Editing a nanobody against a SnoaL-like protein

The target is a SnoaL-like domain-containing protein from Actinomycetes, or possibly one domain of it.

Target sequence: MYHAIIRARVRSLWRRIGTGDYRAAVATAAPDLRFRFAGDTPLGAELVGRDGFEEWFRALYQRFPGIRLTAREVLVRGWPWRTTVVVRLDVAATLADGTPYRNEAVQWITLRWGRMTADEVLEDTKALDEACRRQDAAVAAATA

Starting nanobody, numbered sequentially along the chain: EVQLVESGGGLVQAGGSLRLSCVASGITIEDDWMAWYRQPPGNERDWVATISKYFIRYADSVKGRFTVSRDNAKNTLYLQMNSLEPEDTATYYCWDNANLIWGQGTLVTVSS

All structures and binding effects described here are computed predictions, not experimental findings.

Q: What is the verdict on Phe55→Ser in the starting nanobody?

A: Strongly detrimental, by prediction. In the parent, meaning the best design so far, this CDR2 phenylalanine rests against target Ala45 and Leu47. The variant has no reliable pose. Serine is small and polar, so it probably cannot cover this hydrophobic patch of strand. The parent stays.

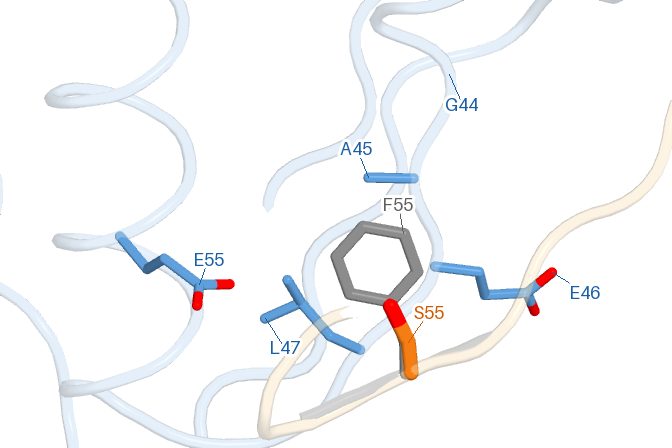
Phe55→Ser overlaid on the parent's pose near target Ala45 and Leu47, with the old side chain gray, the new one orange and target residues blue. Throughout, dashed lines are the polar contacts of just the one model drawn; the text counts only contacts that most of the models share.

Q: Rank Tyr54→Ser against the parent: which binds the target more strongly?

A: Neither; they look equivalent in the model. The CDR2 tyrosine lies against Asp51, Gly52 and Glu55 of a target helix. Serine gives up that packing but hydrogen-bonds to Glu55 through both side chain and backbone. Binder Lys53, Arg57 and Asn97 also gain hydrogen bonds, so polar contacts may make up for the missing ring. The edit is not kept.

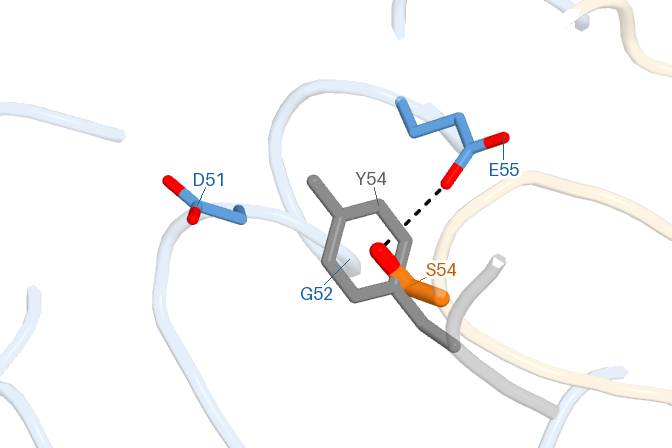
Tyr54→Ser beside target Asp51, Gly52 and Glu55.

Q: Would Trp33→Ser + Asn97→Met help or hurt the interaction with the target?

A: Hurt, and badly, the model predicts. In the parent, Trp33 of CDR1 covers target Glu55, Trp56 and Ala59, while Asn97 of CDR3 hydrogen-bonds to target Gln62. The variant cannot be placed with confidence. Losing either a broad ring or a polar amide could be responsible, and both edits are dropped.

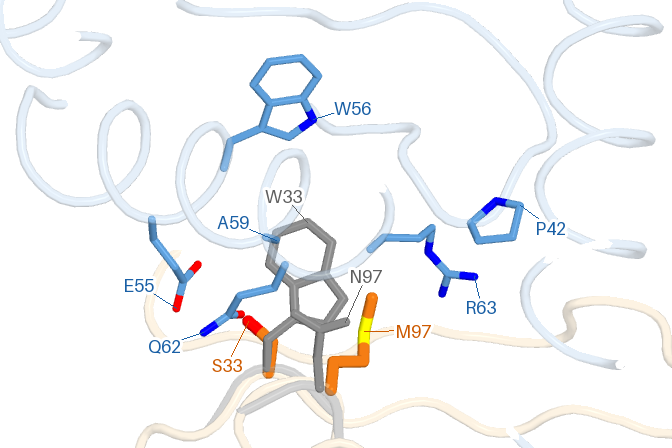
Trp33→Ser + Asn97→Met overlaid on the parent's pose, with target Glu55, Trp56, Ala59 and Gln62.

Q: Is Tyr54→His + Asn97→Phe harmful or helpful?

A: Very harmful, going by the prediction. No dependable pose emerges to replace the parent's, where Tyr54 lies on the target helix and Asn97 bonds to target Gln62. Position 54 has already tolerated serine, which casts suspicion on the bulky, nonpolar Phe97, though histidine is not cleared. The parent is unchanged.

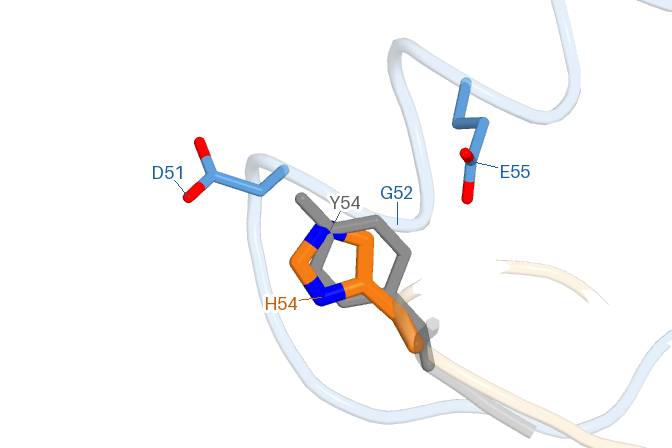
Tyr54→His near target Asp51, Gly52 and Glu55.

Q: What is the verdict on Trp33→Arg + Tyr54→Lys?

A: Severely detrimental in the model. Both parent rings pack on the helix carrying target Asp51 and Glu55. Positive side chains might seem suited to those acids, yet the variant finds no convincing pose. Flexible charged chains may be poor substitutes for flat rings here. Neither edit is retained.

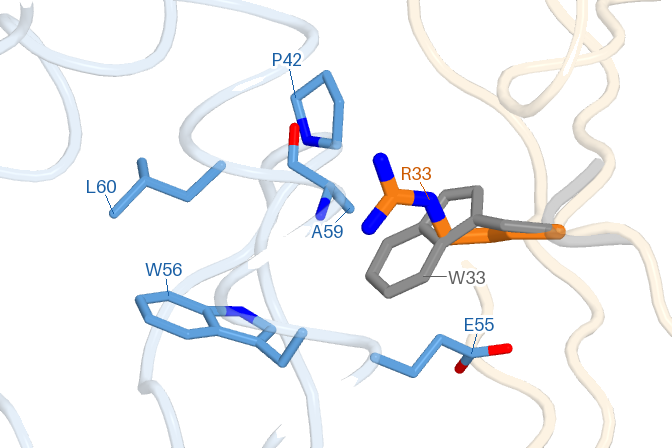
Trp33→Arg superimposed on the parent's pose, near target Glu55, Trp56 and Ala59.

Q: Rank Asn99→Arg against the parent: which binds more strongly?

A: The variant is predicted to be stronger. Neither residue at this CDR3 position touches the target consistently, so contacts do not explain the gain. An effect on loop shape or overall charge is possible. This variant becomes the parent.

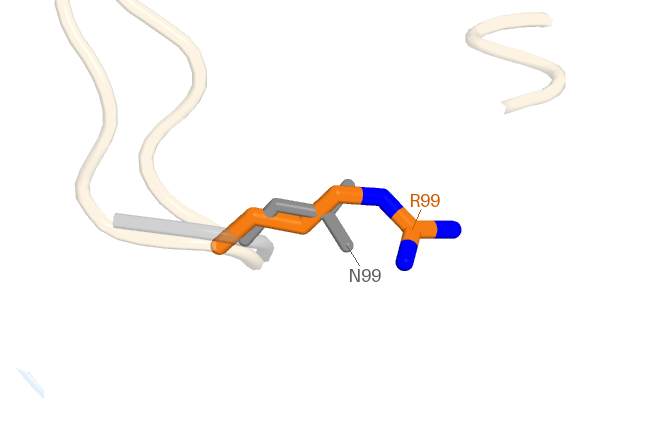
Asn99→Arg, with no target residue near enough to draw.

Q: Would Ala98→Asp help or hurt?

A: Neither, really; predicted binding is about the same. This CDR3 alanine only grazes target Gln62, and aspartate grazes Gln62 and Arg58. The acid forms no salt bridge with that arginine, which may be why it adds nothing. The parent keeps Ala98.

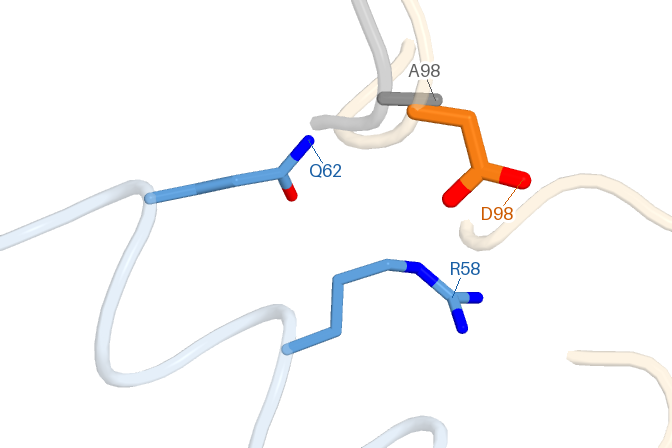
Ala98→Asp beside target Arg58 and Gln62.

Q: Is Asn97→Lys + Leu100→Tyr harmful or helpful?

A: Markedly harmful, the model suggests. In this parent's CDR3, Asn97 hydrogen-bonds to target Arg63, and Leu100 just brushes target Gln62 and Val139. The variant's placement is uncertain. Lysine would put a positive charge near Arg63, a plausible problem, but this pair alone cannot assign blame. The parent stands.

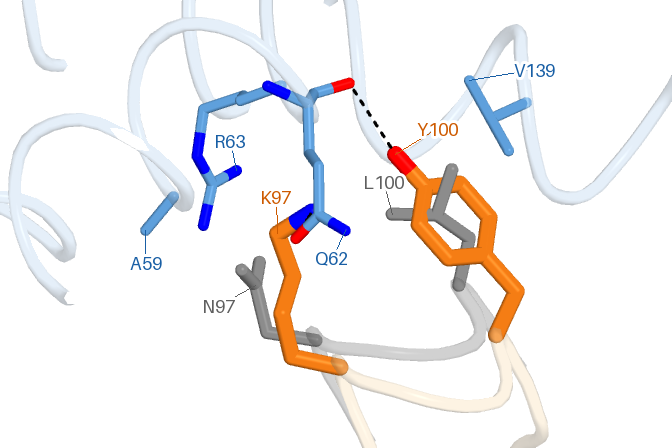
Asn97→Lys + Leu100→Tyr with target Ala59, Gln62, Arg63 and Val139.

Q: What is the verdict on Arg57→Lys + Leu100→Tyr?

A: Beneficial, by prediction. In CDR2, Lys57 keeps the packing on target Gly44 and Ala45 but loses the arginine's hydrogen bonds to the backbone of target Gly39 and Gly44. Where leucine hardly reached the target, Tyr100 packs on Val139 and hydrogen-bonds to Asp136. Elsewhere, binder Trp95 settles against target Arg63 and the backbone of binder Ala98 bonds to target Gln62, while binder Glu44 loses its salt bridge to target Arg133.

Tyrosine's ring and hydroxyl suit this mixed nonpolar and acidic surface, making it the likelier contributor, although neither edit is tested alone. Its presence here also points to Lys97 as the previous variant's trouble. Both edits enter the parent.

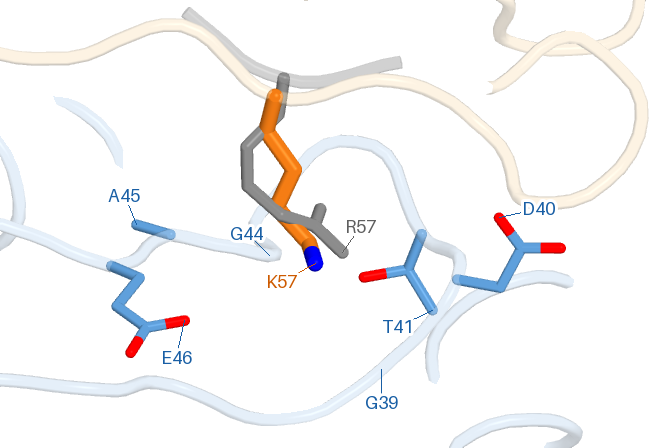
Arg57→Lys near target Gly39, Gly44 and Ala45.

Q: Rank Asp32→Lys + Ala98→Asp against the parent: which binds more strongly?

A: The variant appears stronger in the model. Position 32, in CDR1, has no lasting target contact with either side chain, and Asp98 keeps alanine's backbone bond to target Gln62. Binder Tyr100 gains a hydrogen bond to target Arg63 as binder Trp95 loses its packing there. Ala98→Asp was neutral in an earlier parent, so Lys32 or the combination may matter, but the edited residues' contacts do not show how. Both are carried forward.

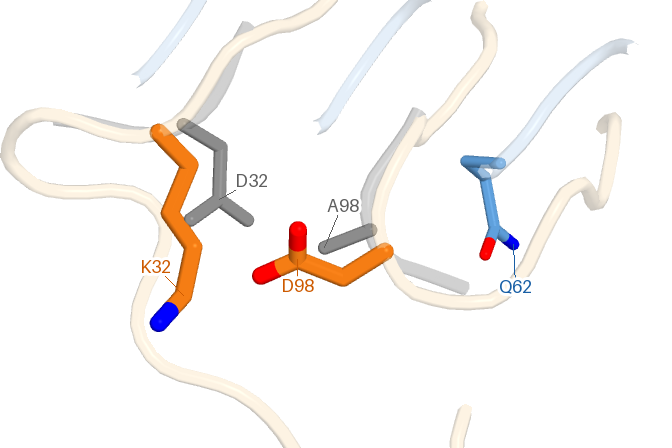
Asp32→Lys + Ala98→Asp, with target Gln62.

Q: Would Arg99→Asn help or hurt?

A: Hurt, according to the prediction. Arg99 only skims target Gln62, and asparagine makes no persistent contact. However, binder Asn97 loses its packing on target Ala59, and binder Tyr100 its bond to target Arg63. Arginine is thus preferred in two different parents, perhaps because it helps position its CDR3 neighbours. It stays.

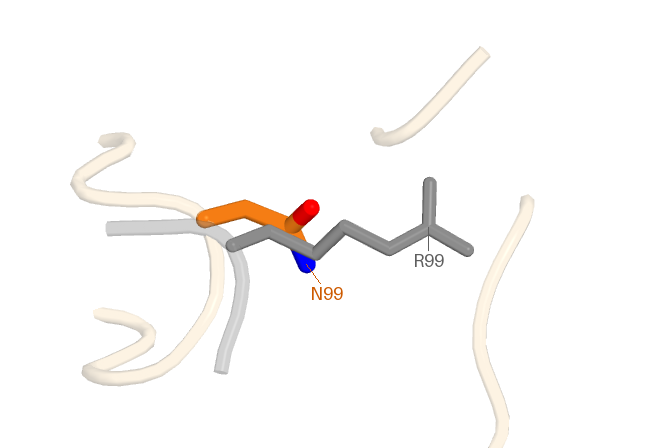
Arg99→Asn, with no target residue within drawing range.

Q: Is Tyr58→Asn + Asn97→Tyr harmful or helpful?

A: Very harmful, as modelled. Position 58, in CDR2, makes only glancing contact with target Asp40 before and after. Tyr97 packs on target Arg63, giving up asparagine's packing on Ala59 and backbone bond to Gln62. Binder Tyr100 loses its bonds to target Arg63 and Asp136, and binder Trp102 comes off Asp136, although binder Tyr37 gains a bond to it. The larger ring at 97 may crowd CDR3 out of place, but an effect of Asn58 cannot be excluded. Both edits are discarded.

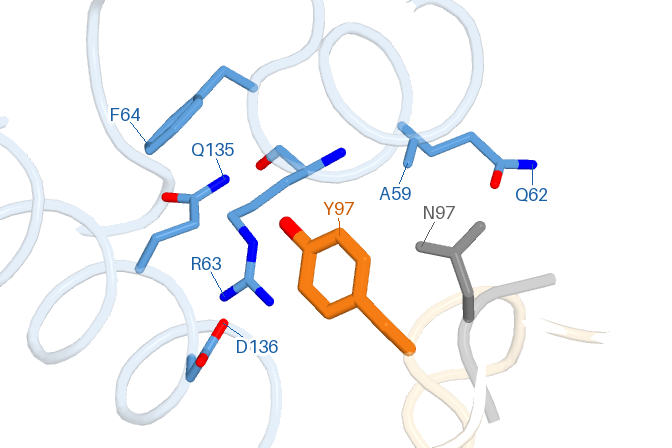
Asn97→Tyr among target Ala59, Gln62, Arg63 and Asp136.

Q: What is the verdict on Tyr54→Arg + Phe55→Trp?

A: Heavily detrimental, by prediction. The parent's two CDR2 rings cover the target helix around Gly52 and the strand at Ala45 and Leu47; the variant yields no trustworthy pose. Tryptophan may be too large for the strand patch, or arginine may sit poorly on the helix. The parent is retained.

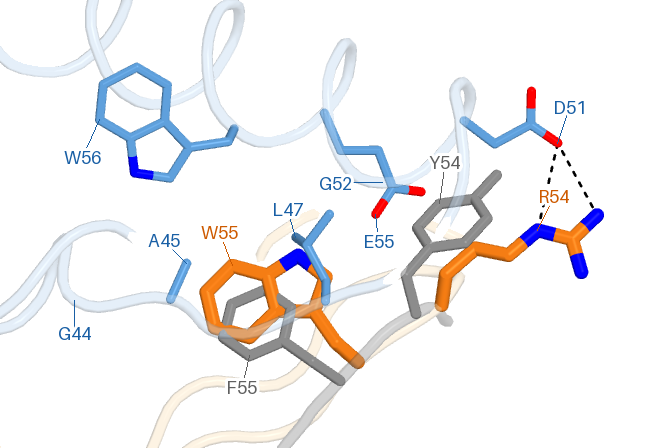
Tyr54→Arg + Phe55→Trp with target Ala45, Leu47, Asp51, Gly52 and Glu55.

Q: Rank Tyr54→Phe + Tyr100→Lys against the parent: which binds more strongly?

A: The parent, by a wide predicted margin. Phe54 preserves tyrosine's packing on the target helix. Lys100, however, exchanges bonds to target Arg63 and Asp136, and packing on Arg63, Gln135 and Val139, for a hydrogen bond to the backbone of target Gln62. Binder Asn97 and Asp98 lose their backbone bonds to Gln62, and Asn97 leaves target Ala59, though it bonds to Gln62 in another way. These changes point to position 100 as the likely cause. Neither edit is adopted.

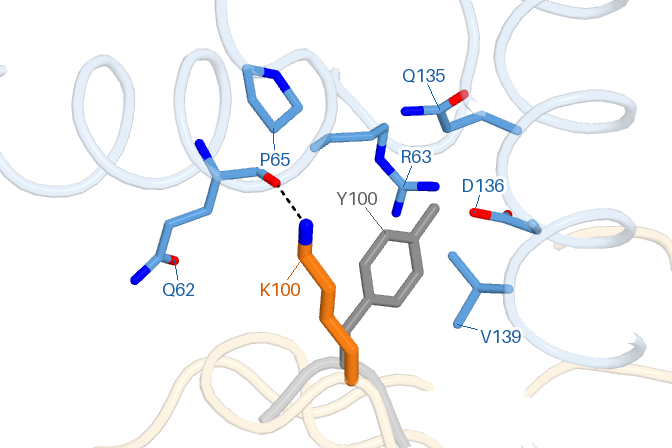
Tyr100→Lys near target Gln62, Arg63, Gln135, Asp136 and Val139.

Q: Would Tyr54→Arg + Tyr100→Trp help or hurt?

A: Hurt considerably, the model predicts. The variant has no well-defined pose. Tryptophan is bulkier than Tyr100 and lacks its hydroxyl, so it may not reproduce the bonds to target Arg63 and Asp136. Arginine again removes the ring lying over target Gly52, so either edit could be responsible. The parent remains.

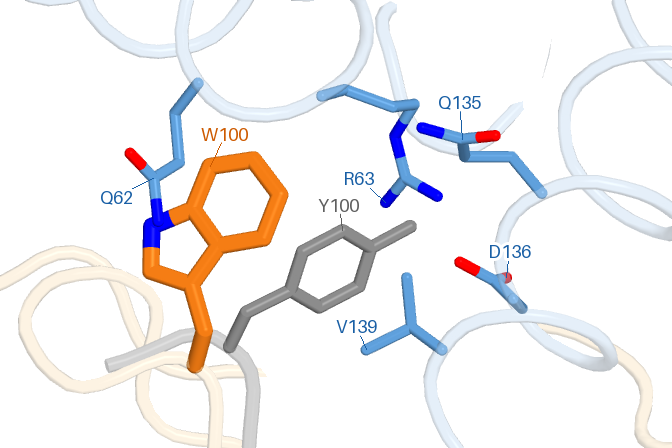
Tyr100→Trp overlaid on the parent's pose, with target Arg63, Gln135, Asp136 and Val139.

The best design overall carries Asp32→Lys + Arg57→Lys + Ala98→Asp + Asn99→Arg + Leu100→Tyr. It is predicted to bind far better than the start, with a confidently modelled interface.

Final sequence: EVQLVESGGGLVQAGGSLRLSCVASGITIEDKWMAWYRQPPGNERDWVATISKYFIKYADSVKGRFTVSRDNAKNTLYLQMNSLEPEDTATYYCWDNDRYIWGQGTLVTVSS

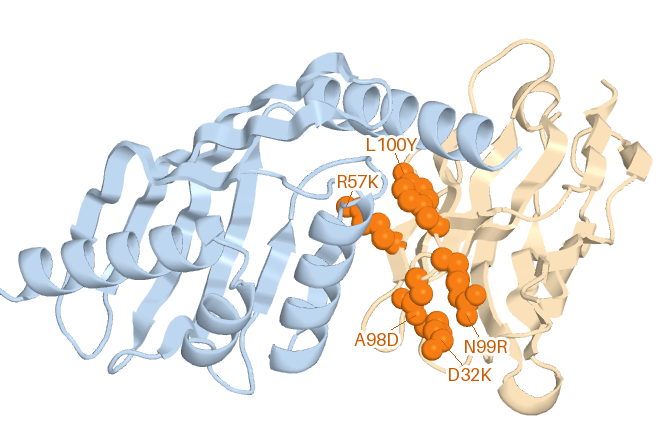
The final complex, with the target pale blue, the binder pale orange and side chains that differ from the start as orange spheres.

Against this target, the predictions favor aromatic side chains at three binder positions: Trp33 on target Glu55, Trp56 and Ala59; Phe55 on the hydrophobic Ala45 and Leu47; and Tyr100, which packs on Val139 and hydrogen-bonds to Arg63 and Asp136. Only Phe55 is tested by a single edit. They also favor the small, polar Asn97 beside target Ala59 and Gln62, and Arg99 despite its scant contact. Binder position 54 accepts tyrosine or serine. Lys57, beside target Gly39 and Gly44, and the Lys32 and Asp98 pair belong to improved designs, with their individual contributions unresolved.

Unedited binder residues complete the modelled interface. Trp47 packs on target Asp40, Thr41 and Pro42, and Trp102 on Asp136 and Ala140. Tyr37 and Ser52 hydrogen-bond to target Arg63 and Glu55 respectively, and the acidic Glu44 and Asp46 pair with target Arg133.

The predictions argue against serine at binder position 55 and against reverting Arg99. With less certainty, because these edits come in pairs, they also disfavor replacing Trp33 or Tyr100, enlarging residue 55 or 97, and putting histidine, lysine or arginine at 54.